# An antibody Fv against a histidine-bearing face of a universal stress protein

A histidine, met by a cluster of antibody tyrosines, was the most distinctive residue of this site on a universal stress protein from Solirubrobacter. Its imidazole offered both a flat ring for contact and nitrogens for hydrogen bonding. All structures and binding outcomes described here were computed, and none was measured.

Target sequence: MNAIVIGTDGSPGAEAAIQKVLELVRGTGATVHLVCAYPGRSALERIGMTGKSDPVDLRGVAHDVVSRDEHRFDDAGLKVEKHVRAGDPAHTILDVADEQHADLIVVGAGGTPGHRRLMLGGVAGKLAHNAQTSLLIVHPS

Starting Fv: VH: DVQLQESGPSLVKPSQTLSLTCSVTGDSDDDSYWSWIRKFPGNRLEYMGYVYGGGKTKYNPSLKSRISITRDTSKNQYYLDLNSVTTEDTATYYCANRRYDYWGQGTLVTVSA VL: DIVLTQSPATLSVTPGNSVSLSCRASQSVGENLHWYQQKSHESPRLLIKYASLLHSGIPSRFRGRGRGTRFRLSINSVETEDFGMYFCQQDDSKVYTFGGGTKLEIK

In silico complex, binder last:
């Protein structure tokens, strides 16, 4: 196993995904690709997130997410690459997986905590339908 | 707002340990990264290392055998120890947080016999 | 270590004119490059994060560009308060590094 893509957004689901990867790939020499997508300007305008005097910077927030997640791998002896892009999370994850020739894509299941998971969250569901790379969907404990 | 202030000796003799404290006041830290950076005469900046969540550290490899960064969360303080100093360690030392958008004022440490 | 090379070392400008400062990385840092200003006897001040994102409270005359190995900081219509040192810094690798700086001085 050479390349693993992890979709992350700083959520508990993303935390579970990261923890599972740490358990699976410690000592394998794999490269971990952390992927965080953020909405572009037009997407931000559609959801009404314009109350700030300077536009913050969801790109900066996404960078902070992957940087914090990167440090989770400091003791694991793995190479980590960070990917921050504007766009749909599922498409972004697929694009990075294709570019990096990933062996595995890992994401959290999403959805409401505490529910039986009869349906995948939006990102996990899109990946399940569209990924051509092995996909691991991690459920929080 | 967060305020950082370095404290410690301004003069240290060669071969001794340089010990500095970063005291943090204001809002609680929400990214938990605390860095030490130094500026040599001639304006060269060197990243020394950081401590983050749970007390894990990452050090500049050029300093790894000599550096220790620790924390006391009950006092909201972060510490730098640099062992076996030489005159080449004379610099202004800064602590910084939140990807360097909060910096202390800096403290000049001179290493001299 | 990723070496950041800043040029020019010194840039003399008359207030009101515009300038551009360069930072070149020895290997790709993606967008993980940041710009700081440091005036005499002051701490560094963050200007631009992630290559092009203006930090809160920084005047819009500052602008960052770049990706990969080549980055620029532009200052439109330099003001007297802008004189000082400018450093780029990368945090793409675990060993964070700074450029050697560019001194912006009055012509």
């Amino acid at each position: 196993m050479n390349a693993i893509v992890i979709g992350t957004d700083g959520s508990p689901g993303a935390e579970a995904a990261i923890q599972k990867v740490l358990e699976l790939v410690r000592g394998t020499g794999a490269t971990v690709h952390l992927v965080c997508a953020y909405p572009g300007r037009s997407a931000l305008e559609r959801i009404g997130m314009t109350g700030k005097s300077d536009p913050v910077d969801l790109r900066g927030v996404a960078h902070d997410v992957v940087s914090r997640d990167e440090h989770r791998f400091d003791d694991a002896g793995l190479k980590v690459e960070k990917h921050v892009r504007a766009g749909d999370p599922a498409h972004t994850i697929l694009d990075v997986a294709d570019e990096q020739h990933a062996d595995l894509i890992v994401v959290g299941a999403g959805g409401t905590p505490g529910h039986r998971r009869l349906m995948l969250g939006g990102v996990a569901g899109k990946l399940a339908h569209n990924a051509q790379t092995s996909l691991l969907i991690v459920h929080p404990s | 707002d967060v305020q950082l202030q370095e404290s410690g000796p301004s003069l240290v003799k060669p071969s001794q340990t340089l010990s500095l404290t970063c005291s943090v006041t204001g809002d609680s830290d929400d990214d938990s990264y605390w860095s030490w950076i130094r500026k040599f005469p001639g304006n060269r900046l060197e990243y020394m290392g950081y401590v983050y969540g749970g007390g894990k550290t990452k050090y500049n490899p050029s300093l790894k055998s000599r550096i220790s960064i620790t924390r006391d969360t009950s006092k909201n303080q972060y510490y730098l120890d640099l062992n076996s100093v030489t005159t080449e360690d004379t610099a202004t030392y800064y602590c910084a947080n939140r990807r360097y958008d909060y910096w202390g004022q800096g403290t000049l440490v001179t290493v001299s016999a | 270590d990723i070496v950041l090379t800043q040029s020019p070392a010194t840039l003399s400008v008359t207030p009101g004119n515009s300038v551009s400062l360069s930072c070149r990385a020895s290997q790709s840092v993606g967008e993980n490059l940041h710009w700081y200003q440091q005036k005499s006897h002051e701490s560094p001040r963050l200007l631009i994060k992630y290559a092009s994102l203006l930090h809160s409270g920084i005047p819009s005359r500052f602008r960052g560009r770049g990706r990969g190995t080549r980055f620029r900081l532009s200052i439109n219509s330099v003001e007297t308060e802008d004189f000082g040192m400018y450093f780029c810094q990368q945090d793409d690798s675990k060993v964070y590094t700074f450029g050697g700086g560019t001194k912006l001085e009055i012509k």

Heavy- and light-chain residues carry the prefixes H: and L:, while target residues carry none. Numbering is sequential along each chain and follows no antibody scheme.

The histidine, His71, lay on a largely helical surface and was contacted by H:Tyr33, H:Tyr50 and H:Tyr52. The light chain covered Arg59, His63 and Asp64, and also reached Asp74 in a loop and Lys82 in a strand. Each candidate was compared with the baseline, the best design up to that point.

## H:D31N

With H:D31N engineered into the Fv, the target was predicted to find it a looser partner. H:Asp31, in CDR-H1, had only grazed Arg68, and the asparagine variant could not be placed reliably. The mutation kept the side chain's shape but removed its charge, so attraction to the arginine may have mattered, although so marginal a contact explained little. The baseline stood.

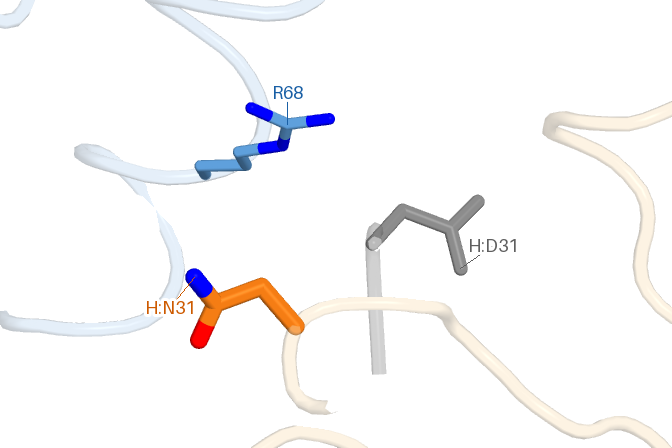
H:D31N overlaid on the earlier pose near Arg68, with the old side chain gray, the new one orange and target residues blue. Throughout, dashed lines are the polar contacts of just the one model drawn; a bond that most other predictions lack is treated as absent in the text.

## L:N32F

Predicted affinity for the L:N32F variant went up. In CDR-L1, L:Asn32 had hydrogen-bonded to His63, whereas phenylalanine lay against His63, Val66 and Lys82. An imidazole face, a valine and a lysine's methylene chain can together form a largely nonpolar seat, which probably suited a ring better than a small amide. Although H:Tyr33 lost a hydrogen bond to the Ser67 backbone, this candidate became the baseline.

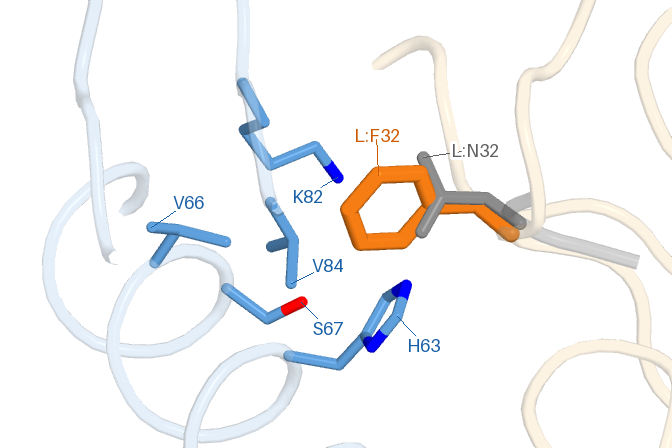
L:N32F among His63, Val66, Ser67, Lys82 and Val84.

## L:Y50D

Taken alone, L:Y50D was expected to bind far less tightly than the baseline. L:Tyr50, in CDR-L2, had rested against His63 and Asp64, with hydrogen bonds to Asp64 and, through backbone, to Arg59. No dependable binding mode emerged with aspartate. The mutation removed a broad ring and brought a negative charge toward Asp64, and either could have been costly. Tyrosine was retained.

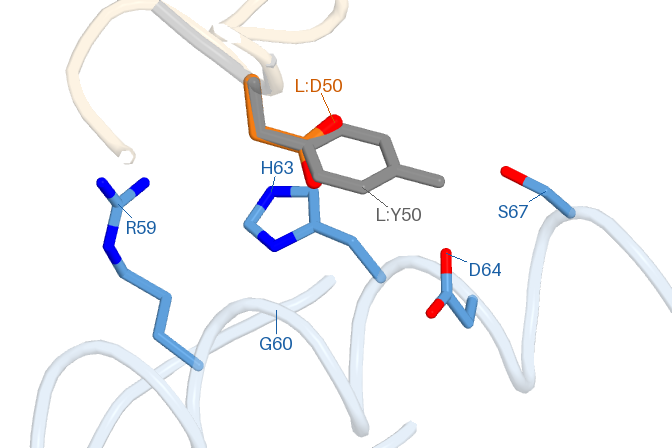
L:Y50D overlaid on the earlier pose, with Arg59, Gly60, His63, Asp64 and Ser67.

## L:E31S

Benchmarked against the baseline, L:E31S ranked far lower for predicted binding. L:Glu31, in CDR-L1, had formed a salt bridge with Arg59 while lying against His63 and hydrogen-bonding to it. Serine preserved only the hydrogen bond, which suggested that glutamate's charge and reach were the valuable features. Distant contacts also shifted: H:Tyr50 lost a hydrogen bond to Asp74, and H:Tyr52 gained one to Asp75. The mutation was discarded.

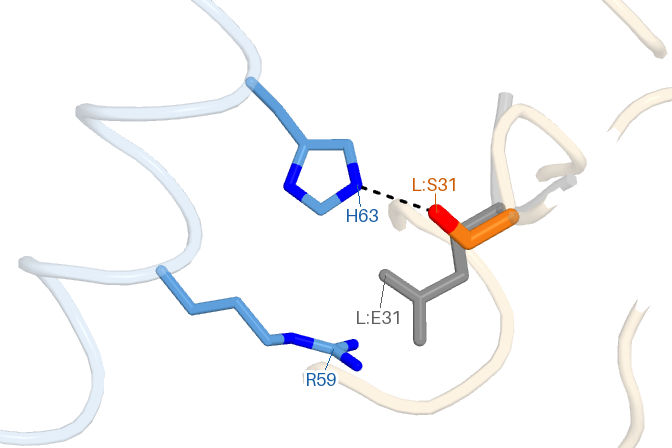
L:E31S beside Arg59 and His63.

## L:Y50Q

Built into the baseline, L:Y50Q was predicted to give the target a much looser partner. The tyrosine's contacts with Arg59, His63 and Asp64 gave way to an uncertain pose. Because glutamine is neutral and can donate hydrogen bonds, charge repulsion could not explain both substitutions at this position. The likelier common cause was loss of the ring, which covered the helix and held a hydroxyl within reach of Asp64. The baseline was unchanged.

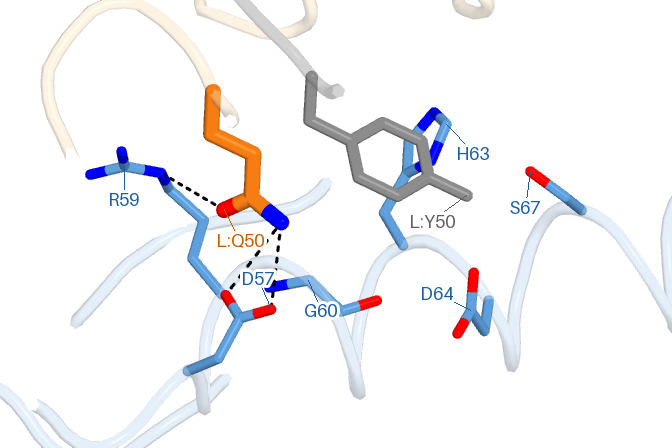
L:Y50Q with Asp57, Arg59, Gly60, His63, Asp64 and Ser67.

## H:R98E/L:L53A/L:Y96R

Predicted affinity for H:R98E/L:L53A/L:Y96R fell steeply. H:Arg98, in CDR-H3, had lain against Arg68 despite their like charges. L:Leu53, in CDR-L2, had covered Val56 and Arg59, and L:Tyr96, in CDR-L3, had hydrogen-bonded to His71.

The variant had no trustworthy pose. Glutamate might have complemented Arg68, but alanine gave up nonpolar surface and arginine put a charge where a tyrosine had met His71. The effects could not be separated, and none of these mutations was kept.

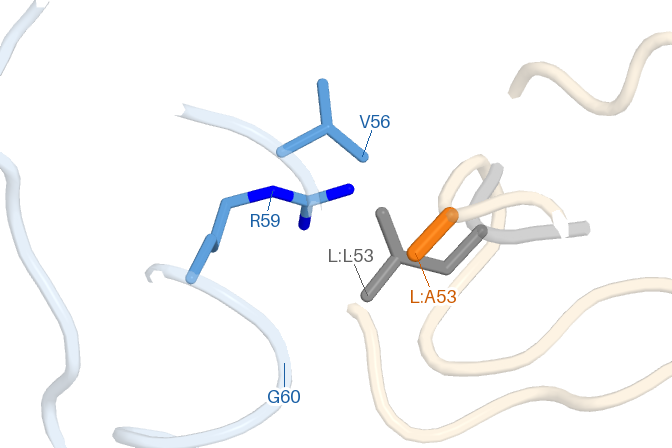
L:L53A near Val56, Arg59 and Gly60.

## H:Y33F

On its own, H:Y33F was expected to bind about as tightly as the baseline. Phenylalanine at this CDR-H1 position maintained the ring contact with His71 but could not supply the tyrosine's hydrogen bond. Meanwhile, H:Asp31 gained a salt bridge with Arg68, and H:Tyr52 a hydrogen bond to Asp74. The hydroxyl thus appeared dispensable, or its loss was offset by these adjustments. The baseline kept its tyrosine.

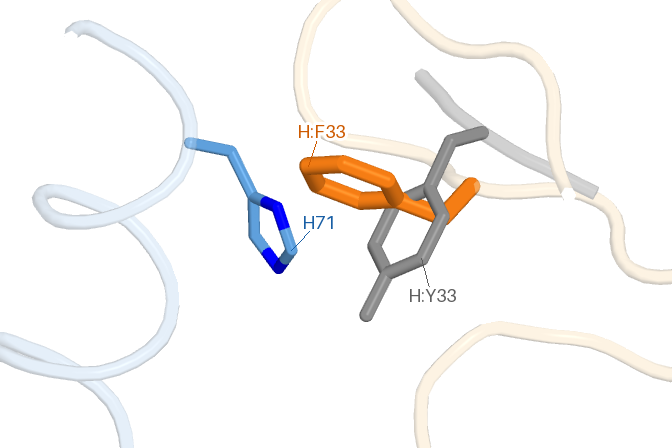
H:Y33F beside His71.

## H:Y50R/H:R99Y/L:D91W

Set against the baseline, H:Y50R/H:R99Y/L:D91W ranked far lower for modelled binding. H:Tyr50, in CDR-H2, had lain against His71 and hydrogen-bonded to both it and Asp74. H:Arg99, in CDR-H3, had no persistent contact in the baseline, and L:Asp91, in CDR-L3, had a backbone hydrogen bond with Lys82.

The complex could not be modelled with confidence. Losing the tyrosine or crowding CDR-L3 with tryptophan were plausible causes, but neither was tested alone. The candidate was dropped.

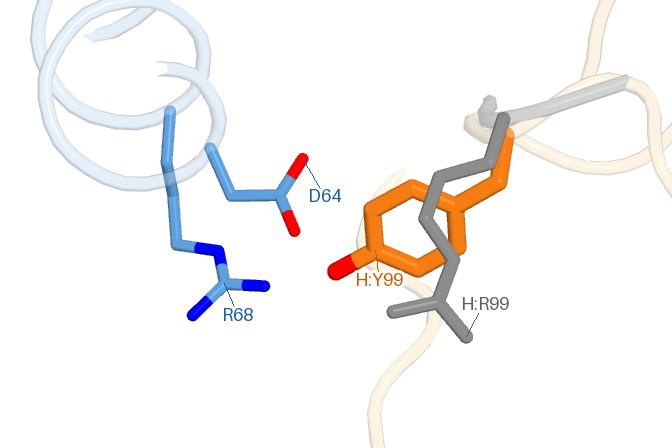
H:R99Y overlaid on the earlier pose, near Asp64 and Arg68.

## H:Y33P/L:L53I/L:K94R

Once H:Y33P/L:L53I/L:K94R was introduced, the target was predicted to find the Fv a tighter partner. Proline still touched His71, without the tyrosine's hydrogen bond. Isoleucine stayed against Arg59 and met Asp57 in place of Val56. In CDR-L3, arginine preserved the lysine's contact with Glu70 and salt bridge with Asp74, and added hydrogen bonds to the backbones of Phe73 and Leu78.

A guanidinium group can donate in several directions, which may have suited this acidic patch. However, H:Lys56 also came against Asp74, and H:Arg98 no longer had a like-charge contact with Arg68. No single mutation could be credited, and all three entered the baseline.

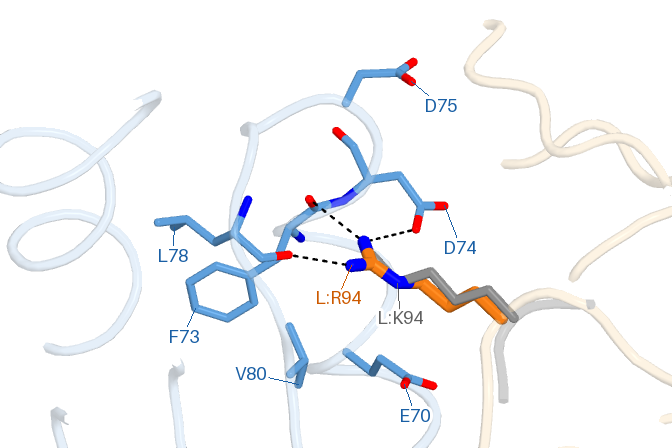
L:K94R with Glu70, Phe73, Asp74, Asp75, Leu78 and Val80.

## L:S93R

Predicted affinity rose with L:S93R. L:Ser93, in CDR-L3, had made no lasting contact, whereas arginine reached the target strand and formed a salt bridge with Glu81. This pairing apparently outweighed the loss of hydrogen bonds from L:Arg94 to the Phe73 and Leu78 backbones and from L:Tyr96 to His71. The mutation was carried forward.

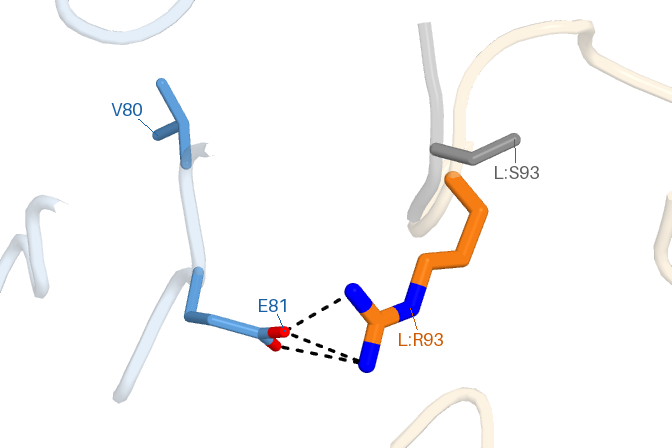
L:S93R beside Val80 and Glu81.

## L:S52D

Taken alone, L:S52D was expected to bind less tightly than the baseline. At this CDR-L2 position, a hydrogen bond to Arg59 became a salt bridge, while L:Asp92 lost its backbone hydrogen bond with Lys82. Arg59 was already paired with L:Glu31, so another carboxylate may have gained too little to repay the cost of shedding its water. Serine was retained.

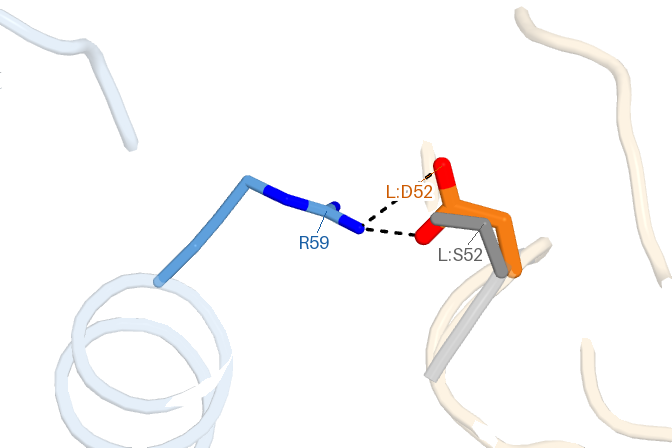
L:S52D beside Arg59.

## L:R93H

Compared with the baseline, L:R93H ranked lower for predicted binding. The salt bridge with Glu81 disappeared, and histidine, like the original serine, found no steady partner. Histidine is shorter than arginine and mostly uncharged at neutral pH, which supported the inference that this position needed reach and positive charge. Arginine stayed.

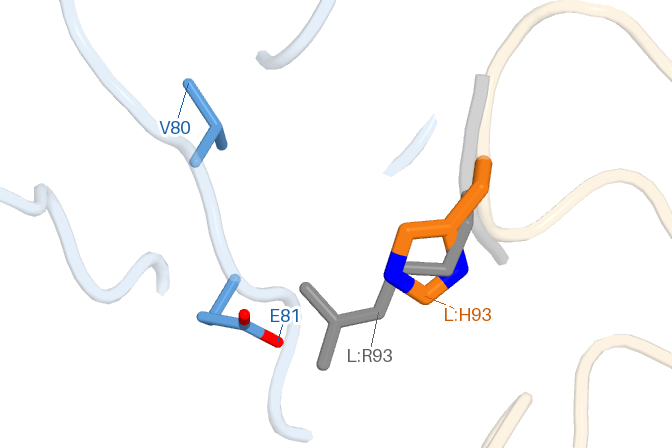
L:R93H near Val80 and Glu81.

## H:K58R/L:D91S/L:D92K

With H:K58R/L:D91S/L:D92K in place, the target was predicted to find the Fv a looser partner. In CDR-H2, arginine formed a salt bridge with Asp74, which the lysine had only brushed. In CDR-L3, serine preserved the backbone hydrogen bond with Lys82, and the new lysine bonded to that residue's backbone. L:Tyr50 lost contact with Gly60.

Replacing both aspartates made the loop more positive beside Lys82, possibly outweighing the new salt bridge, though the individual effects remained unresolved. The baseline held.

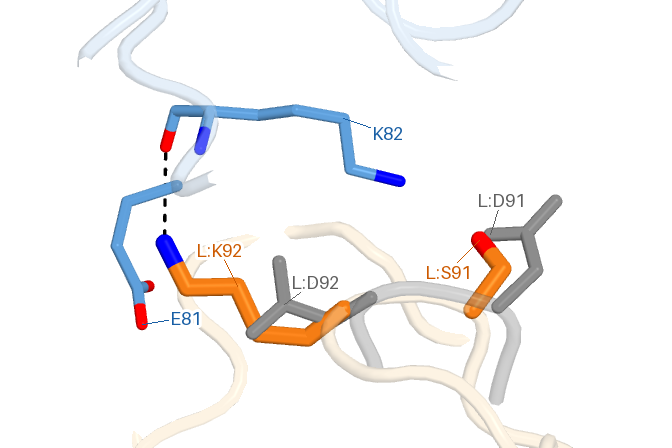
L:D92K and L:D91S near Glu81 and Lys82.

## H:G54S

Predicted affinity for H:G54S went down. Neither glycine nor serine at this CDR-H2 position made a sustained target contact, yet H:Tyr50 lost its hydrogen bond and ring contact with His71, and L:Arg94 shifted from lying against Glu70 to Asp74. Glycine allows backbone angles that serine disfavors, so the effect may have travelled through the loop's shape. Glycine was kept.

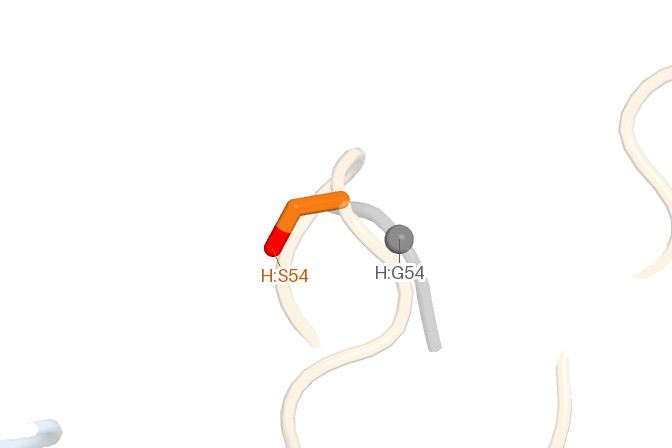
H:G54S, with the earlier binder overlaid on the new pose and no target residue near enough to be drawn.

## The resulting design

The best design was the one reached with L:S93R, which also carried H:Y33P, L:N32F, L:L53I and L:K94R. Its interface was modelled with confidence, and its predicted binding was far better than that of the starting Fv.

Final Fv: VH: DVQLQESGPSLVKPSQTLSLTCSVTGDSDDDSPWSWIRKFPGNRLEYMGYVYGGGKTKYNPSLKSRISITRDTSKNQYYLDLNSVTTEDTATYYCANRRYDYWGQGTLVTVSA VL: DIVLTQSPATLSVTPGNSVSLSCRASQSVGEFLHWYQQKSHESPRLLIKYASILHSGIPSRFRGRGRGTRFRLSINSVETEDFGMYFCQQDDRRVYTFGGGTKLEIK

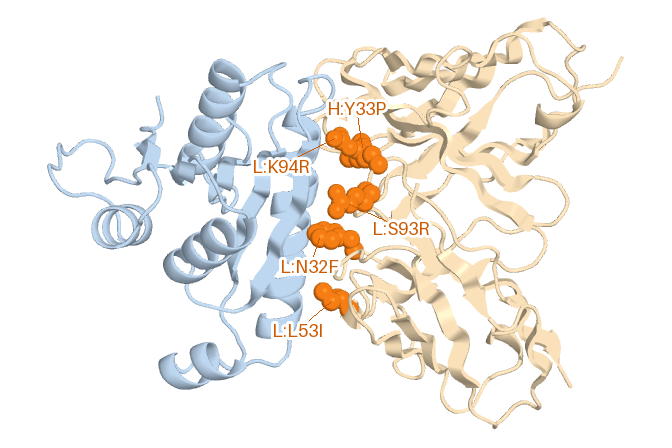
The whole final complex, with the target pale blue, the binder pale orange and side chains that differ from the start as orange spheres.

## What the target asked of a binder

The predictions favored aromatic rings around His63: phenylalanine at L:32, extending to Val66 and Lys82, and tyrosine at L:50, reaching Asp64. Arg59 was best served by glutamate at L:31 with a neutral serine at L:52. On the acidic side, arginine at L:93 paired with Glu81, and arginine at L:94 with Glu70 and Asp74, although the latter was adopted only in combination. His71 remained held by H:Tyr50 and H:Tyr52, while H:33 did not need a hydroxyl.

The predictions argued against nonaromatic polar residues at L:50, against shorter, uncharged side chains at L:31 and L:93, and against another acid beside Arg59. They also favored leaving H:Asp31 and H:Gly54 alone, even though those residues made little or no direct contact.